# Reading a minibinder's interface with EthD

A glutamate projects from a helix of the target, ethyl tert-butyl ether degradation protein EthD, at the edge of a nonpolar patch of alanine, methionine and phenylalanine. A helical minibinder of 94 residues is modelled lying across both.

Target sequence: MIKVSVLYPNKAGVRFDLSYYCNEHMEIVRECLGAACKGIAVDAAISSDPLQPYCAIGHLFFDSVEVFQQAFAPHAERIMGDLPNFTDSQPLVQISDVLMAP

Starting binder: SAELVRRYRALARRVASERYSEELRRLAERFYEAAERAKDAKEAERAAGMVYVLLFLGRQNREVAEVIRKEIEKIKNPELKKIAEEIYEKVLSE

A model of the two together, with the target as the first chain:
């Protein structure tokens, strides 16, 4: 199992609408990716301190990188094109093996 | 549709201007121009999406780049395939 982590850098004055992200954006993600996406988790920084590196992090779970790429590529514009509706931040992406989870 | 290809072009232009050389940015523009005029709209849309993901994720995620390379090999339009192969090589070298 792999995890795609979408990391939104924390900068002074950054706009990030967590309610839209959790309730509207992730619904688009579920609709687009369907059964290929095995789970979604969203984290918000505990503190507004600008030294925290990310204001929000989205995690998407897949069986493999191939499953992720095949599911994501056809819908990438719809998913990424929605970003202005909740943030002016440009995300970083890390793809990881899930070695341990709760 | 040509509209979806143009939307991918806009996303790709932003990523290329922020993260890649002017040479690769021009190469990406050549790709999207060819995709906009391609006769097989479904293949063009699929190829446009793959090239965007390659630019967005491929440099820092080698496994994503390799999956996309295999999909590039399946492109039937010879112009799109050739330019996409050039983009793949440039993304990995920059």
């Amino acid at each position: 199992m792999i995890k795609v982590s979408v990391l939104y850098p924390n900068k002074a004055g950054v706009r990030f609408d967590l309610s839209y992200y959790c309730n509207e954006h992730m619904e688009i993600v579920r609709e687009c990716l369907g059964a290929a996406c095995k789970g979604i988790a969203v984290d918000a920084a505990i503190s507004s301190d600008p030294l925290q590196p990310y204001c929000a992090i989205g995690h998407l779970f897949f069986d493999s990188v191939e499953v992720f790429q095949q599911a994501f590529a056809p819908h990438a514009e719809r998913i990424m094109g929605d970003l202005p509706n909740f943030t002016d931040s440009q995300p970083l992406v890390q793809i990881s093996d899930v070695l341990m989870a709760p | 549709s040509a509209e979806l290809v143009r939307r991918y072009r806009a996303l790709a232009r932003r990523v290329a201007s922020e993260r890649y050389s002017e040479e690769l940015r021009r190469l990406a523009e050549r790709f999207y121009e060819a995709a906009e005029r391609a006769k097989d709209a479904k293949e063009a849309e699929r190829a446009a999406g793959m090239v965007y993901v390659l630019l967005f994720l491929g440099r820092q995620n080698r496994e994503v780049a390799e999956v996309i390379r295999k999909e590039i090999e399946k492109i039937k339009n010879p112009e799109l395939k050739k330019i996409a192969e050039e983009i793949y090589e440039k993304v990995l070298s920059e």

Structures and outcomes here are computed rather than measured, with each change judged by how a predictive model rates the interface. Every variant is made from, and compared with, the template, meaning the best design so far. Changed residues always belong to the binder.

## p.Glu18Ser and p.Phe56Met

Glu18 in helix 1 grazes target Gln90, while Phe56 in helix 3 rests on target Met80 and Val93. What happens with serine and methionine in their places?

Result: Predicted stability is about the same, and the template stays. Ser18 still grazes Gln90, and Met56 meets target Phe72 and Met80. A flexible nonpolar chain can apparently stand in for the ring.

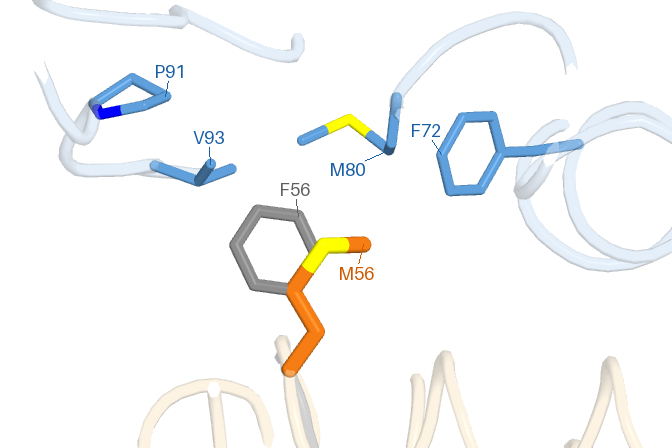
The p.Phe56Met site, with the old side chain gray, the new one orange, and target Phe72, Met80, Pro91 and Val93 blue. In every panel, a dashed line is a polar contact in that particular model; the text counts only contacts that most of the models share.

## p.Arg14Lys and p.Tyr88Leu

Arg14 in helix 1 brushes target Gln90, and Tyr88 in helix 5 has no lasting target contact. Do these peripheral changes matter?

Result: The pair is predicted to stabilize the complex and is carried forward. Lys14 and Leu88 remain just as peripheral, but binder Glu71 gains a hydrogen bond to target Gln69. Their own contacts do not explain the gain, which may be indirect.

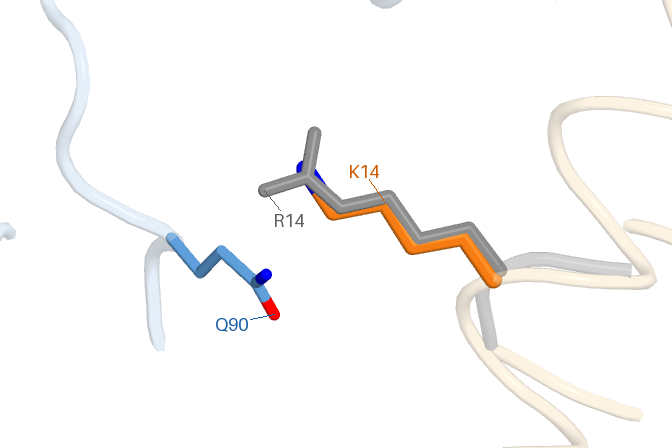
The p.Arg14Lys change beside target Gln90.

## p.Val53Met and p.Leu57Phe

In helix 3, Val53 sits against target Phe72 and Ala73, and Leu57 against target Phe68 and Val93. How does this patch respond to larger nonpolar side chains?

Result: The changes are predicted to destabilize the complex. Met53 adds target Phe68, Phe57 adds target Phe72, and binder Val64 settles on Phe68, but binder Glu71 loses its bond to target Gln69. The added bulk may shift the neighbouring helix unfavorably.

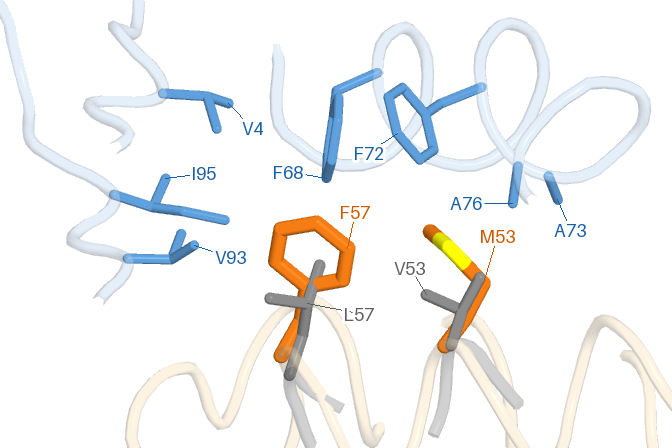
The p.Val53Met and p.Leu57Phe changes among target Phe68, Phe72, Ala73 and Val93.

## p.Leu4Asn and p.Arg7His

Leu4 and Arg7 in helix 1 both lie against target Glu77. What do asparagine and histidine do here?

Result: Destabilization is predicted. His7 keeps the contact and hydrogen-bonds to Glu77, while Asn4 loses steady touch with the target. The new bond may not repay the loss of leucine's packing and arginine's positive charge.

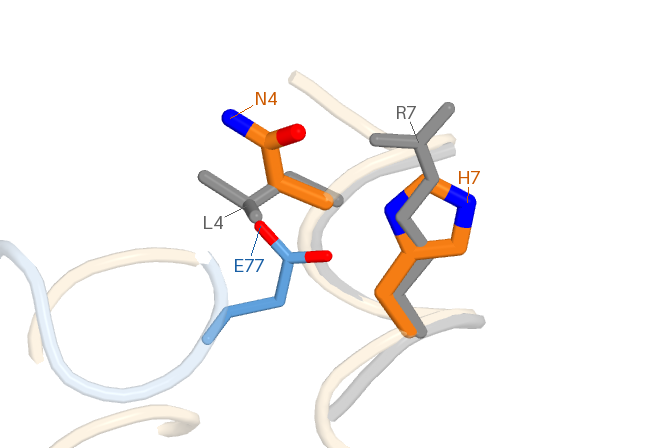
The p.Leu4Asn and p.Arg7His changes around target Glu77.

## p.Glu18Ala and p.Asn61Ala

In the current template, Glu18 hydrogen-bonds to target Gln90, and the loop residue Asn61 touches target Ile95. What follows when both become alanine?

Result: This variant is predicted to destabilize the complex. Both interactions go. Binder Gln60 picks up target Val93, Gln94 and the Ile95 backbone, but contacts with target Val65, Gln69 and the Ala73 backbone are lost elsewhere. One or both polar residues may help position the binder.

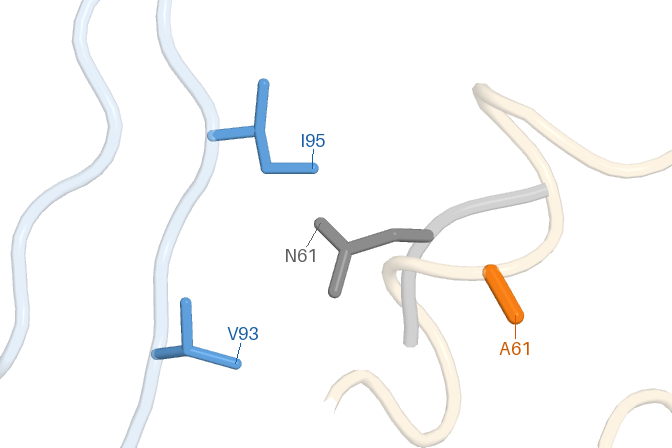
The p.Asn61Ala change near target Val93 and Ile95.

## p.Glu63Ile and p.Val64Leu

In helix 4, Glu63 leans on target Val65, while Val64 only skims target Val65, Phe68, Gln69 and Ile95. What does more nonpolar surface do here?

Result: The pair is predicted to destabilize the complex, and the binder sits differently. Ile63 meets target Val65, Gln69 and Ile95, and Leu64 reaches target Phe68, Phe72 and Val93. These contacts seem to come at the cost of the original fit.

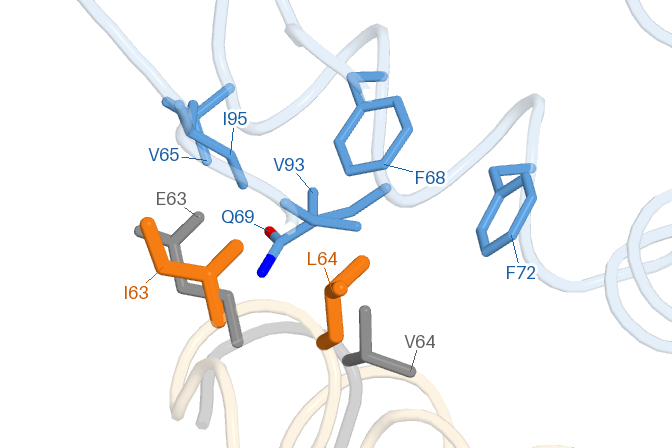
The p.Glu63Ile and p.Val64Leu changes near target Val65, Phe68, Phe72 and Ile95, with the old binder laid onto the new pose.

## p.Tyr52Arg and p.Val53Ile

Tyr52 in helix 3 covers target Ala76 and Met80, beside Val53 on target Phe72 and Ala73. How do arginine and isoleucine compare?

Result: They are predicted to destabilize the complex greatly, leaving no reliable placement from which to read contacts. A charge on this nonpolar patch is a plausible cause, though isoleucine's bulk may contribute.

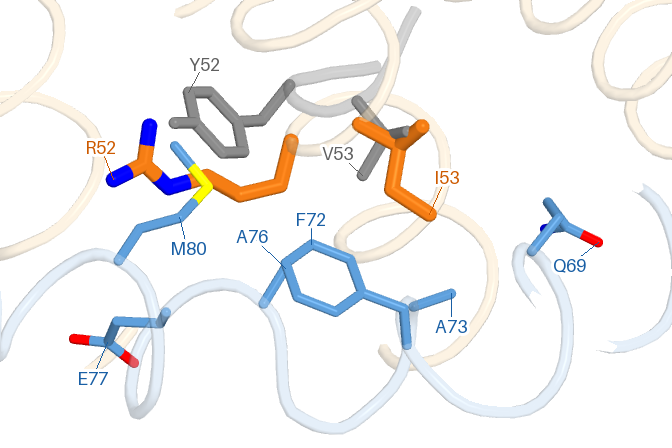
The p.Tyr52Arg and p.Val53Ile changes with target Phe72, Ala73, Ala76 and Met80.

## p.Glu18Ser and p.Tyr52Val

Glu18 bonds to target Gln90, and Tyr52 spans target Ala76 and Met80. What is the effect of shortening both?

Result: The prediction is a less stable complex. Ser18 only grazes Gln90, and Val52 keeps Met80 but misses Ala76, while binder Leu11 now also meets Met80. Both new side chains probably lack reach, and their effects cannot be separated.

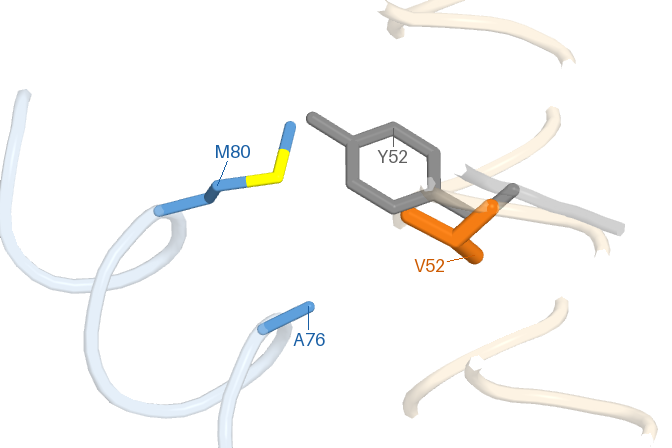
The p.Tyr52Val change beside target Ala76 and Met80.

## p.Tyr8Phe and p.Tyr52Arg

Tyr8 in helix 1 lies on target Ala76 and Glu77 and hydrogen-bonds to the target backbone at Ala73 and Glu77. What if it loses its hydroxyl while Tyr52, over target Ala76 and Met80, becomes arginine?

Result: A large destabilization is predicted, and the binder cannot be placed with confidence. Arg52 has now accompanied this outcome twice, making it the likelier cause, although phenylalanine also cannot form tyrosine's side-chain hydrogen bonds.

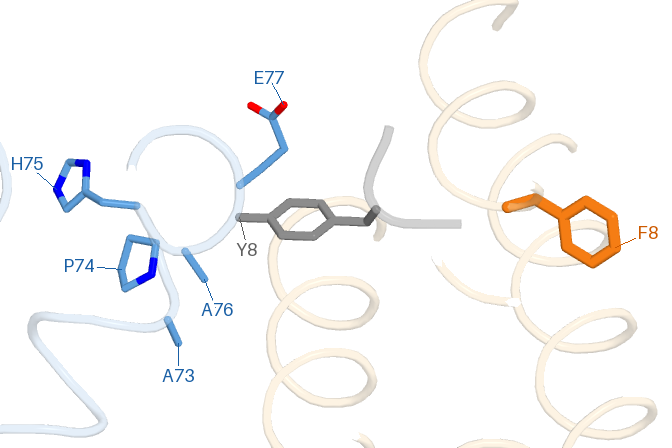
The p.Tyr8Phe change near target Ala73, Ala76 and Glu77, with the variant laid onto the template's pose.

## p.Tyr8Gln and p.Asn61Asp

Tyr8 combines backbone hydrogen bonds with packing against target Ala76 and Glu77, and Asn61 touches target Ile95. How do glutamine and aspartate fare?

Result: Together they are predicted to destabilize the complex. Gln8 keeps only the bond to the target's Ala73 backbone, and Asp61 still touches Ile95. Binder Glu71 switches from target Gln69 to Gln70 and nears the like-charged target Glu66. Lost ring packing and repulsion could both contribute.

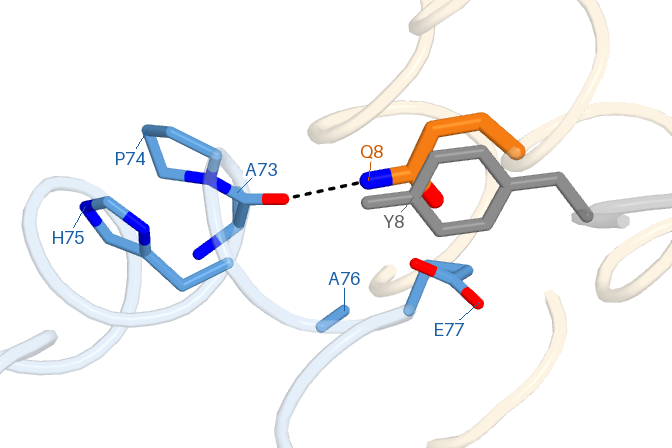
The p.Tyr8Gln change beside target Ala73, Ala76 and Glu77.

## p.Asn61Val and p.Val64Met

Asn61 rests on target Ile95, and Val64 lightly touches target Val65, Phe68, Gln69 and Ile95. What comes of a nonpolar loop residue and a longer chain at 64?

Result: The complex is predicted to be destabilized. Val61 keeps Ile95 and Met64 presses on Val65, Phe68 and Gln69, but binder Ile68 and Glu71 lose their hold on Gln69. As with leucine, extra bulk at 64 may displace its neighbours.

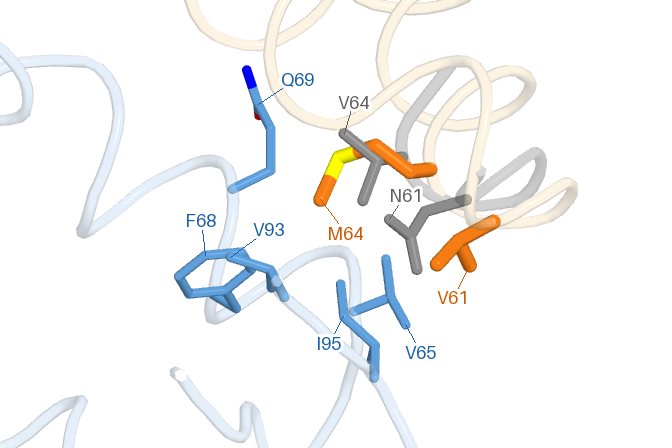
The p.Asn61Val and p.Val64Met changes among target Val65, Phe68, Gln69 and Ile95.

## p.Ala41Pro and p.Val67Leu

Ala41 in helix 3 makes no lasting target contact, and Val67 in helix 4 lies on target Glu66 and Gln69. What do proline and leucine bring?

Result: This variant is predicted to stabilize the complex and becomes the template. Leu67 additionally reaches target Val65, and binder Leu11 gains target Met80, although binder Ile68 and Glu71 loosen from Gln69. Leucine's reach is a likely reason, but Pro41, still off the interface, could act through the fold.

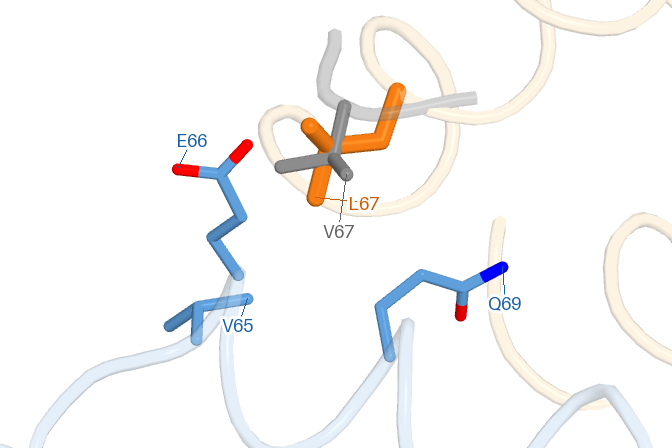
The p.Val67Leu change beside target Val65, Glu66 and Gln69.

## p.Met50Glu and p.Lys90Leu

Neither Met50 in helix 3 nor Lys90 in helix 5 steadily touches the target. Does replacing them make a difference?

Result: Stabilization is predicted, and both changes join the template. Glu50 hydrogen-bonds to target Gln69, while Leu90 stays off the interface. A carboxylate is a good acceptor for glutamine's amide, which may explain the gain, though neither change is tested alone.

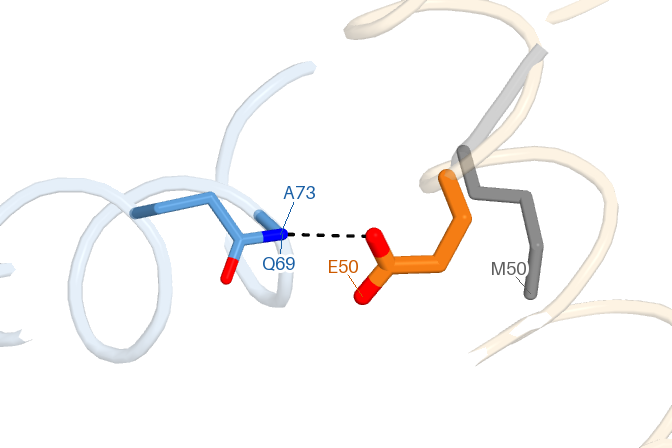
The p.Met50Glu change near target Gln69 and Ala73.

## p.Arg7Phe and p.Ile68Trp

Arg7 lies along target Glu77, and Ile68 in helix 4 now just brushes target Gln69. How do aromatic rings fare by these polar residues?

Result: They are predicted to destabilize the complex severely, and no trustworthy pose emerges. Phenylalanine removes a positive charge near Glu77 and tryptophan may be too large, but there are no contacts to confirm either idea.

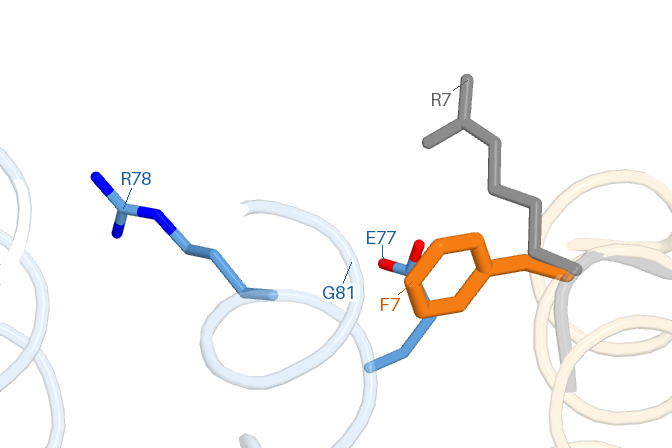
The p.Arg7Phe change near target Glu77, Arg78 and Gly81, with the variant laid onto the template's pose.

## p.Lys14Arg and p.Leu67Val

Lys14 grazes target Gln90, and Leu67 covers target Val65, Glu66 and Gln69. What happens when both revert to their starting residues?

Result: The reversal is predicted to destabilize the complex. Arg14 settles against Gln90 and binder Ile68 regains Gln69, but Val67 falls short of Val65. This supports the value of leucine's reach without isolating it.

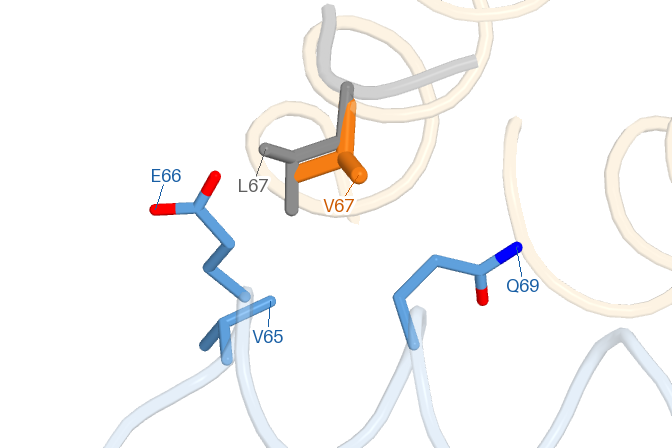
The p.Leu67Val change beside target Val65, Glu66 and Gln69.

## p.Leu11Ala and p.Gln60Asn

Leu11 in helix 1 bridges target Glu77 and Met80, while Gln60 in helix 3 skims target Val93. What does trimming both do?

Result: The predicted destabilization is large. Neither Ala11 nor Asn60 keeps a steady target contact. Leu11 has more packing to lose, so its removal is probably the greater cost.

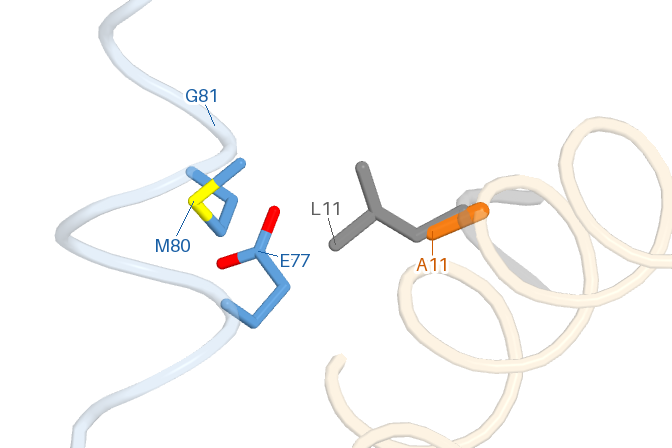
The p.Leu11Ala change near target Glu77, Met80 and Gly81.

## p.Leu11Asp and p.Val53Leu

Leu11 rests on target Glu77 and Met80, and Val53 on target Phe72 and Ala73. How do aspartate and leucine perform?

Result: The pair is predicted to destabilize the complex strongly. Asp11 puts a negative charge beside Glu77, Leu53 keeps valine's partners, and binder Arg19 loses a hydrogen bond to the target's Pro91 backbone. Lost packing at 11, as with alanine, is probably compounded by repulsion.

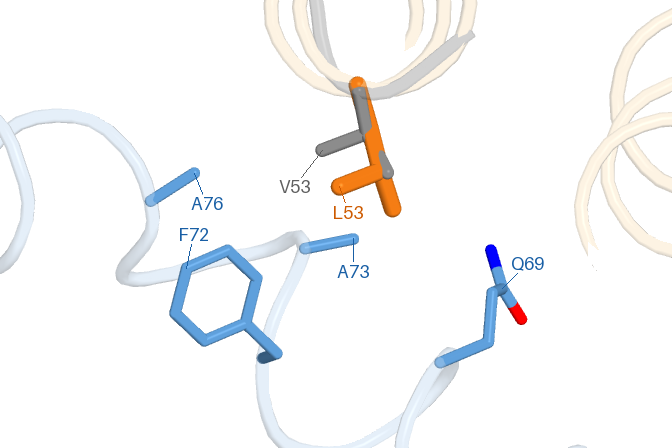
The p.Val53Leu change among target Gln69, Phe72, Ala73 and Ala76.

## The final design and what EthD asks of a binder

The best design carries p.Arg14Lys, p.Ala41Pro, p.Met50Glu, p.Val67Leu, p.Tyr88Leu and p.Lys90Leu. Its interface is modelled with confidence, and its complex is predicted to be far more stable than the starting one.

Final binder: SAELVRRYRALARKVASERYSEELRRLAERFYEAAERAKDPKEAERAAGEVYVLLFLGRQNREVAELIRKEIEKIKNPELKKIAEEILELVLSE

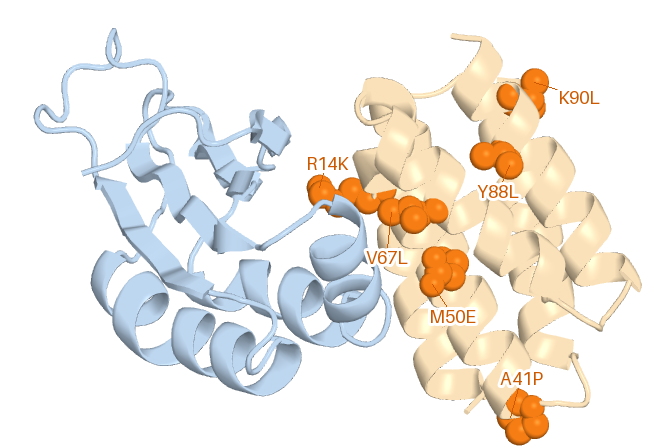
The final complex, with the target pale blue, the binder pale orange and side chains that differ from the start as orange spheres.

The predictions favor surrounding target Glu77 with binder Leu4, Arg7, Tyr8 and Leu11, which supply packing, a positive charge and a hydrogen bond to the backbone. Over the target's nonpolar patch they favor an aromatic binder Tyr52, a compact Val53 and Leu57, and either phenylalanine or methionine at 56. At the rim, they favor binder Leu67 reaching target Val65, Asn61 retained beside target Ile95, and hydrogen bonds from binder Glu50, Glu18 and Arg19 to target Gln69, Gln90 and the Pro91 backbone, respectively.

Because the changes come in pairs, each positional lesson is an inference. On that footing, the predictions disfavor charged or short side chains at binder positions 11 and 52, giving up Arg7 or Tyr8, and extra bulk at 53, 57, 64 or 68, even where that bulk adds contacts.